# Shaping a minibinder against a Mucilaginibacter DUF2845 protein

A tryptophan sits on a strand of the target, a DUF2845 domain-containing protein from Mucilaginibacter, in a site that also holds lysines and aliphatic side chains. A helical minibinder of 72 residues is modelled against it. Every structure and binding effect here is a computed estimate, and none has been measured.

Target sequence: MKKYFFSTLMLLLVMASVASAQTKIDKYCQVLVGNNNYTLYLKKSSAKISFGDRKELFAPKDTTIFQQLKKVNSLTTETDVLNYMSQLGWSVVNIHAITNKWEVIYFKKEFDRSEFAQ

Starting binder: SEETDRRLLSMITDPSVRAAAARIIAGVHAGDPGEVSRLLFGMSDDDNAFVVNILFQDDDLREFVAGVLINH

Backbone model:
């Protein structure tokens, strides 16, 4: 009697945990950042965010996320990019140097799957 | 535009760097990321940084060139 009650409760907790894990998805983006002084002299930010070429693979139902993330394009330093993206809940996954003057920072964030069309 | 392209190129005083930048701009207008990549990464890192930052003043050039850099 008590054994069946606890076993049923534990099964319900396991099923809820599995369902909850299946409702989450990681999404990724990249930010190009310049490691050079020319940004200060040319008055144009060197930072540029990318969501990839296949738009169906990054298709948030609430498109205001693009407006928020694209504000990173106005930032001029790596630290400002890191702090701004962290403020929006994005974590650094990797940093890849392209040359001594350019790098790409890979960011990820966990979303509810229902926030995306795919 | 041709006017924007001329203005950007006029900011480059070294003739060989300016010629490379002109070819990069032509590659962007032709929609040829392979040619743009070859030209950008065929330059010294300093010349690459200088040219890219000049091209970044134009939003369309910035979009294309940033994509080339990211995908390198």
């Amino acid at each position: 009697m008590k054994k069946y009650f606890f076993s049923t409760l534990m099964l319900l907790l396991v099923m809820a945990s599995v369902a909850s894990a299946q409702t989450k998805i990681d999404k990724y983006c990249q930010v190009l950042v310049g490691n050079n002084n020319y940004t200060l002299y040319l008055k144009k930010s060197s930072a540029k965010i990318s969501f990839g070429d296949r738009k169906e693979l990054f298709a948030p139902k609430d498109t205001t996320i693009f407006q928020q993330l694209k504000k990173v394009n106005s930032l001029t330093t790596e630290t400002d990019v890191l702090n701004y993206m962290s403020q929006l809940g994005w974590s650094v996954v990797n940093i890849h140097a392209i040359t001594n003057k350019w790098e790409v920072i890979y960011f990820k964030k966990e979303f509810d799957r229902s926030e995306f069309a795919q | 535009s041709e006017e924007t392209d001329r203005r950007l190129l006029s900011m480059i005083t070294d003739p060989s760097v300016r010629a490379a930048a002109a070819r990069i701009i032509a590659g962007v207008h032709a929609g040829d990321p392979g040619e743009v990549s070859r030209l950008l990464f065929g330059m010294s890192d300093d010349d690459n940084a200088f040219v890219v930052n000049i091209l970044f003043q134009d939003d369309d050039l910035r979009e294309f060139v940033a994509g080339v850099l990211i995908n390198h």

Each mutant is built on the best design so far and compared with it. All replacements are in the binder.

## D45S and R62F

Binder D45, in helix 4, rests against target T99. Binder R62, in helix 5, hydrogen-bonds to the target backbone at S45, A47 and N73, close to the like charge of K44. Would D45S with R62F strengthen the grip?

Prediction: No, it weakens the grip greatly. No reliable bound arrangement emerges. Phenylalanine cannot make arginine's hydrogen bonds, which may matter, but the serine could also be responsible.

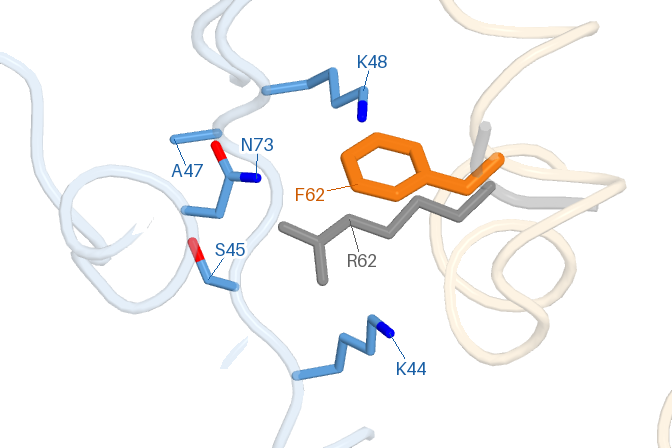
R62F near target K44, S45, A47, K48 and N73, with the old side chain gray, the new one orange and target residues blue. Throughout, dashed lines are the polar contacts of just the one model drawn; the description keeps to bonds found in a majority of the models.

## F50D

Binder F50, in helix 4, lies against target Y38. How does F50D compare with the starting design?

Prediction: It probably underperforms by a wide margin. The binder finds no convincing placement. Exchanging an aromatic contact for a charge that is costly to bury seems more than this version of the interface can absorb.

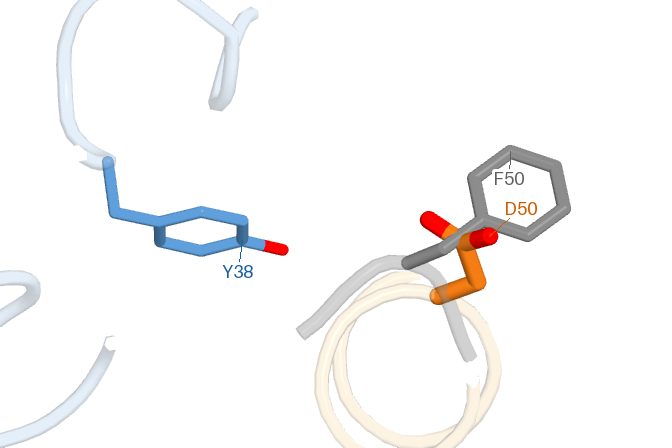
F50D beside target Y38.

## A49G and E63M

Binder A49, in helix 4, nestles among target N36, Y38 and K101, while E63, in helix 5, forms a salt bridge with target K48. What verdict do A49G and E63M earn?

Prediction: Strongly unfavourable; binding goes down. The complex cannot be modelled with confidence. Glycine tends to loosen a helix and methionine cannot pair with a charge, so either could contribute.

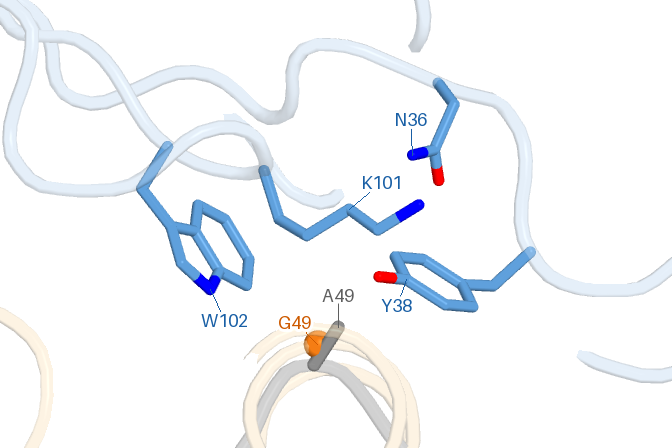
A49G among target N36, Y38, K101 and W102.

## F50D and R62D

Binder F50 touches target Y38, and binder R62 bonds to the target backbone near K44. Would F50D with R62D be worth keeping?

Prediction: Yes, binding improves, and this becomes the best design so far. D50 lies against target L40, and D62 contacts target K48 and forms a salt bridge with it. Binder F56 moves from target S46 to K48 and binder I70 reaches target V104, while binder A49 and N53 lose target Y38 and L42, respectively.

Since F50D alone fares badly, R62D makes the difference in this pair. An acid probably suits the neighbouring lysines better than arginine does. Whether D50 helps or is merely tolerated remains open.

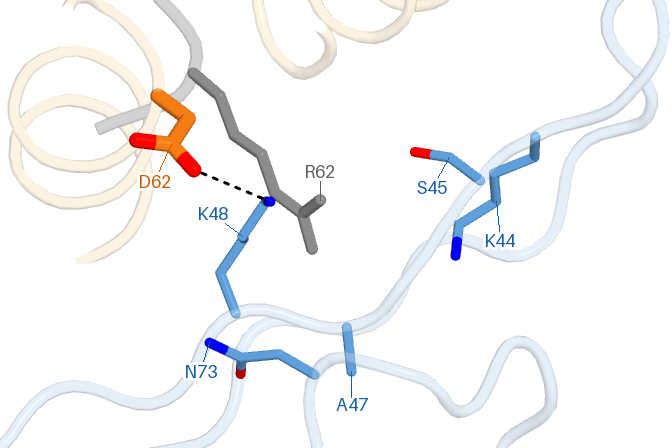
R62D near target K44, S45, A47, K48 and N73.

## D45F and L69D

Binder D45 now touches target T99 and N100. Binder L69, in helix 5, sits against target L32 and W102. Could D45F with L69D boost binding?

Prediction: No, it likely reduces binding sharply. No dependable complex results. A charge against leucine and tryptophan is a plausible cause, though the bulky ring at binder position 45 may also interfere.

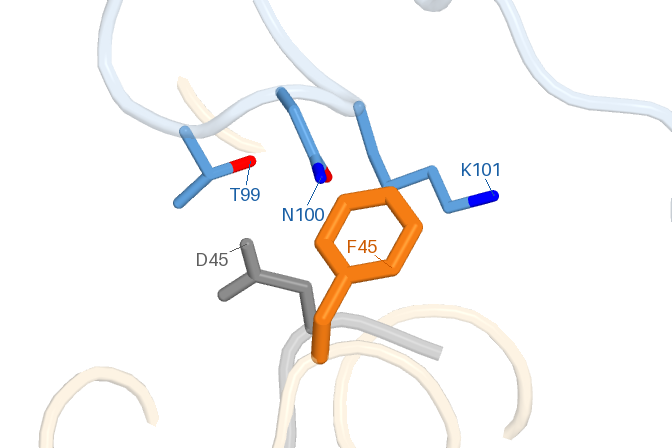
D45F, laid onto the earlier design's pose, near target T99, N100 and K101.

## D50N and D62L

Binder D50 touches target L40, and binder D62 pairs with target K48. What is the binding consequence of D50N with D62L?

Prediction: Greatly reduced binding. The binder's position becomes uncertain. Both replacements remove a negative charge, and leucine cannot keep the salt bridge to target K48, which may explain part of the loss.

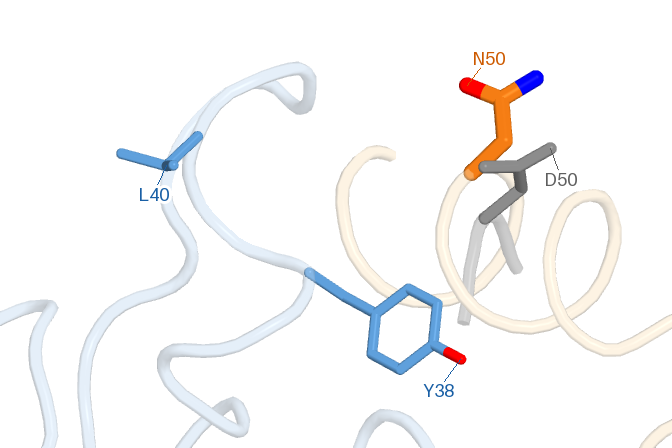
D50N near target Y38 and L40.

## E63D and L69M

Binder E63 has no lasting target contact at this stage, and binder L69 lies on target L32 and W102. Would E63D with L69M tighten the hold?

Prediction: Yes, it strengthens binding, and both replacements carry forward. M69 keeps leucine's partners, and D63 still has no stable contact. Binder D45 trades packing for a hydrogen bond with target N100, while binder N53 touches target T39 and hydrogen-bonds to target S45. Flexible methionine may let the helices settle better, but neither replacement is tested alone.

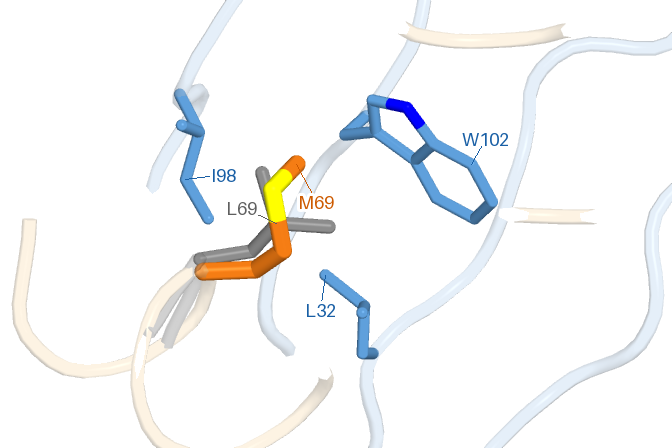
L69M near target L32, I98 and W102.

## I12Y

Binder I12, in a loop, only grazes target Y41. How does I12Y measure up to the best design so far?

Prediction: It probably underperforms. The tyrosine finds no lasting partner. Binder D50 loses its hydrogen bond to the target L40 backbone and its contact with target Y41, and binder N53 moves from target T39 to N36 and Y38. The larger ring may disturb how this target loop meets helix 4.

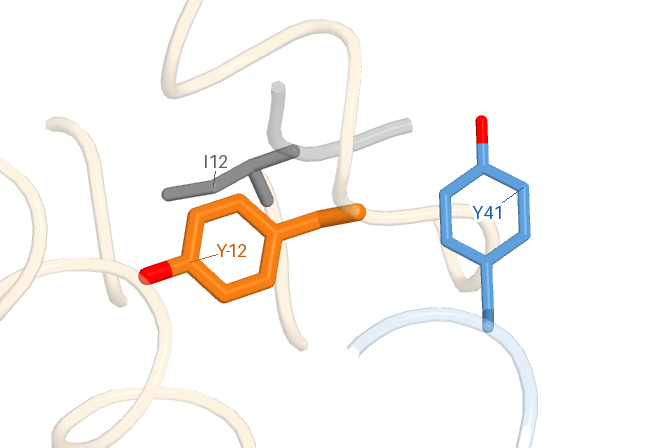
I12Y beside target Y41.

## V52A and Q57H

In binder helix 4, V52 presses on target W102 and Q57 brushes target L42. What is the verdict on V52A with Q57H?

Prediction: Very unfavourable; binding falls. The mutant has no trustworthy docked position. Alanine would cover less of the tryptophan, a reasonable explanation, although histidine's effect cannot be separated.

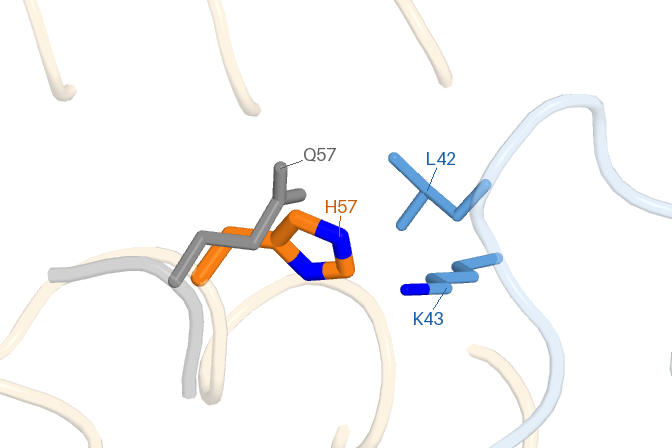
Q57H near target L42 and K43.

## F56M

Binder F56, in helix 4, contacts target L32, K48 and W102. If F56M were adopted, would it be worth keeping?

Prediction: Yes, binding improves, giving a new best design so far. M56 retains only target K48, but binder D63 gains a salt bridge to that lysine and binder M69 reaches target I98. A slimmer, flexible side chain probably lets helix 5 fit more closely, so a residue can help while touching less itself.

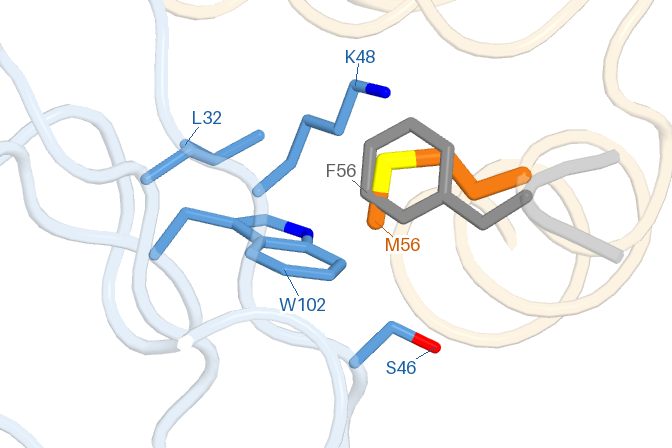
F56M among target L32, S46, K48 and W102.

## F41I

Binder F41, in helix 3, lies against target I98 and T99. Could F41I raise affinity?

Prediction: No, it likely lowers affinity a great deal. Isoleucine makes no sustained target contact. Though still hydrophobic, it is shorter and branches near the backbone, so it probably lacks the ring's reach.

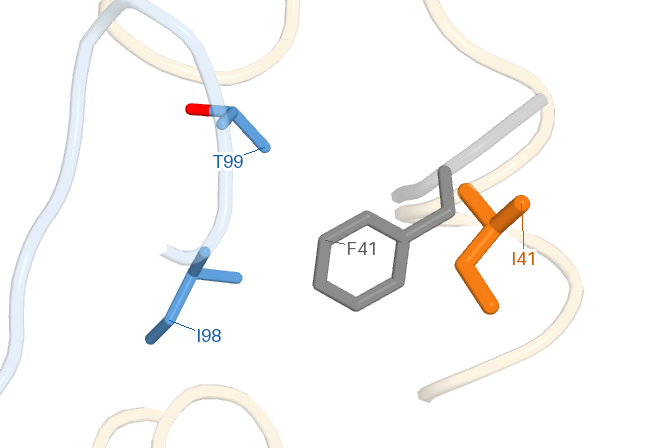
F41I beside target I98 and T99.

## M56F and D59S

Binder M56 touches target K48, while D59, in a binder loop, has no regular partner. What do M56F and D59S do to binding?

Prediction: Reduced binding. F56 regains target L32 and W102, and S59 remains unengaged. The salt bridge from binder D63 to target K48 disappears, as does binder M69's contact with target I98. This reverses the gains of F56M and points to the ring, though D59S may contribute.

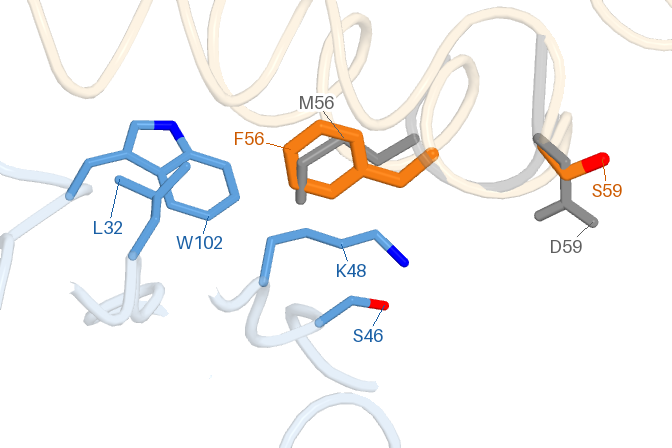
M56F and D59S, shown with target L32, S46, K48 and W102.

## I54A and D63E

Binder I54, in helix 4, rests on target Y41, and binder D63 pairs with target K48. Would I54A with D63E strengthen the grip?

Prediction: No, it weakens the grip. A54 falls out of contact, and E63 only skims the lysine. Alanine seems too small to reach the tyrosine, and the longer acid may be poorly placed in this arrangement. Either could account for the decline.

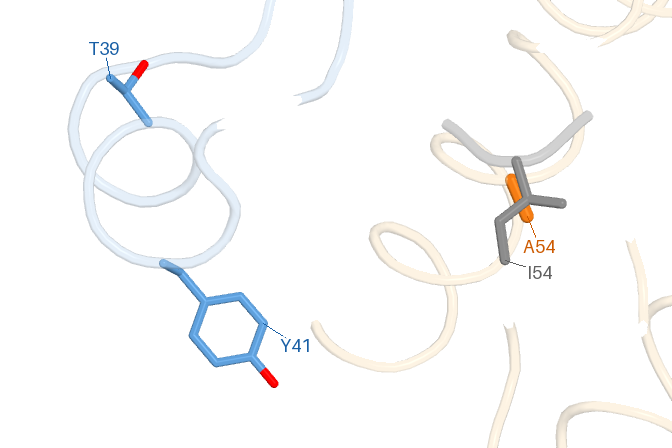
I54A near target T39 and Y41.

## A49N and I54S

Binder A49 touches target K101, and binder I54 touches target Y41. How does a mutant with A49N and I54S compare?

Prediction: It probably does far worse. N49 keeps target K101 and hydrogen-bonds to target T99 and N100, but S54 loses contact and the binder shifts. Binder D59 gains a salt bridge to target K44, while binder F41, D46 and N48 lose their links to target T99, K101 and W102, respectively. The new polar contacts apparently cannot offset the disrupted fit.

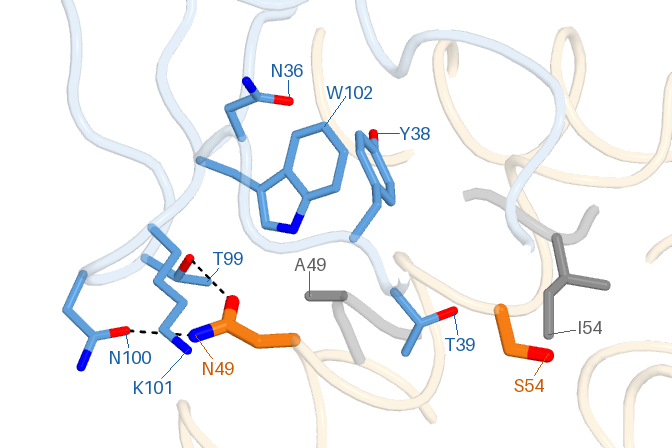
A49N and I54S, shown with target Y38, Y41, T99, N100, K101 and W102.

## D46P and A66G

Binder D46, in helix 4, forms a salt bridge with target K101, and A66, in helix 5, touches target K48. What verdict do D46P and A66G receive?

Prediction: Highly unfavourable; binding drops. No credible binding mode appears. The pair removes an acid and a methyl group that meet target lysines, and both new residues can destabilize helices, so the cause is ambiguous.

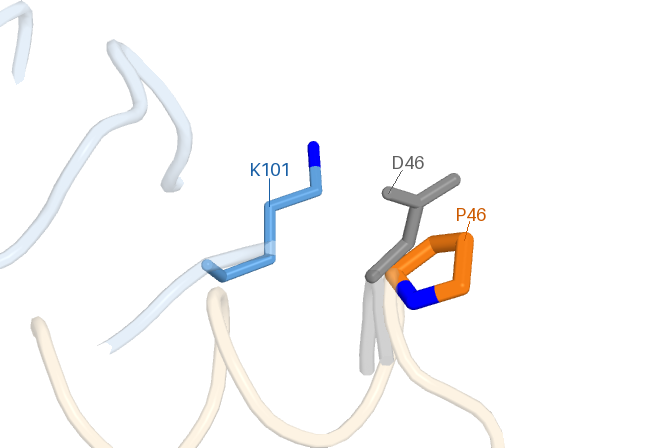
D46P, laid onto the earlier design's pose, beside target K101.

## D50N and N53G

In binder helix 4, D50 now touches target T39, and N53 lies against target S45 and W102. Would D50N with N53G be worth adopting?

Prediction: No, binding declines. N50 only brushes target T39, Y41 and L42, and G53 has just glancing contact with target L42 and W102. Removing the side chain at binder position 53 may leave a gap, though the lost charge could matter too.

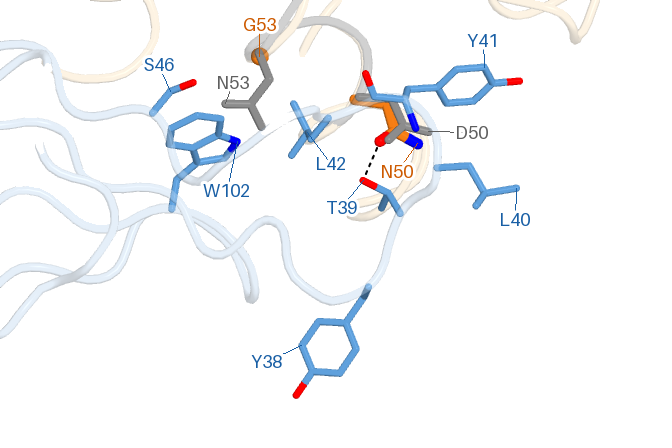
N53G and D50N, shown with target T39, Y41, L42 and W102.

## D50A and D62Q

Binder D50 contacts target T39, and binder D62 forms a salt bridge with target K48. Could D50A with D62Q boost binding?

Prediction: No, it likely reduces binding. A50 touches target Y38, and Q62 keeps contact with target K48 through packing and a hydrogen bond. Binder A49 gains target N36, while binder I54 loses target Y41. A neutral amide may hold the lysine less firmly than an acid, but alanine's share is unresolved.

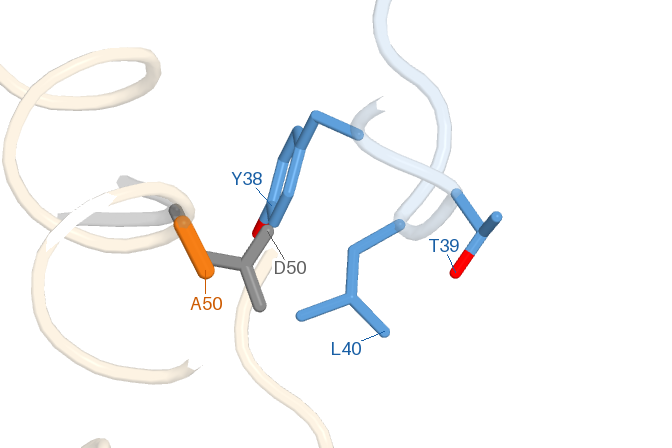
D50A near target Y38, T39 and L40.

## What this target wants from a binder

The best design overall carries F50D, F56M, R62D, E63D and L69M. It is predicted to bind far better than the start, with a confidently modelled interface.

Final binder: SEETDRRLLSMITDPSVRAAAARIIAGVHAGDPGEVSRLLFGMSDDDNADVVNILMQDDDLDDFVAGVMINH

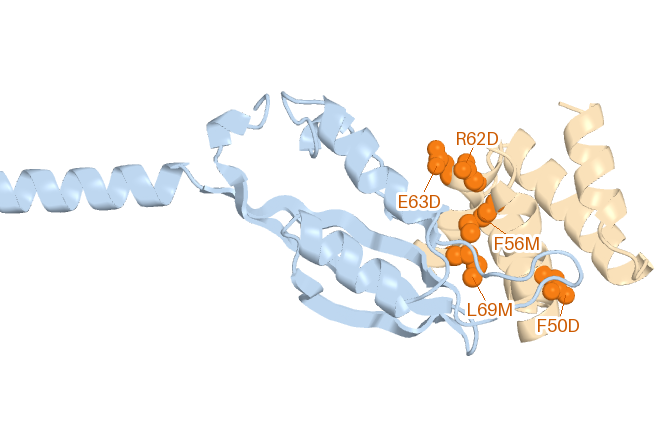
The final complex, with the target pale blue, the binder pale orange and side chains that differ from the start as orange spheres.

The predictions favor hydrophobic cover for the target's strands: binder V52 and M69 on W102, with M69 and I70 on L32. Binder N48 adds a hydrogen bond to that tryptophan, and N53 lies against it. The clearest evidence from single replacements supports phenylalanine over isoleucine at binder position 41, facing target I98 and T99, and methionine over phenylalanine at binder position 56.

They also favor acids opposite the target's lysines, with binder D62 and D63 at K48 and binder D46 at K101. Along the target's loops, the preferred design has binder D45 bonded to N100, a small A49 against K101, and I54 on Y41. Binder D50 is retained, but it fares badly while arginine occupies position 62.

The predictions discourage tyrosine at binder position 12. More tentatively, because the evidence comes from paired replacements, they argue against removing the acid at 62, placing a charge at 69, shrinking 52 or 54, and putting glycine or proline into the contacting helices.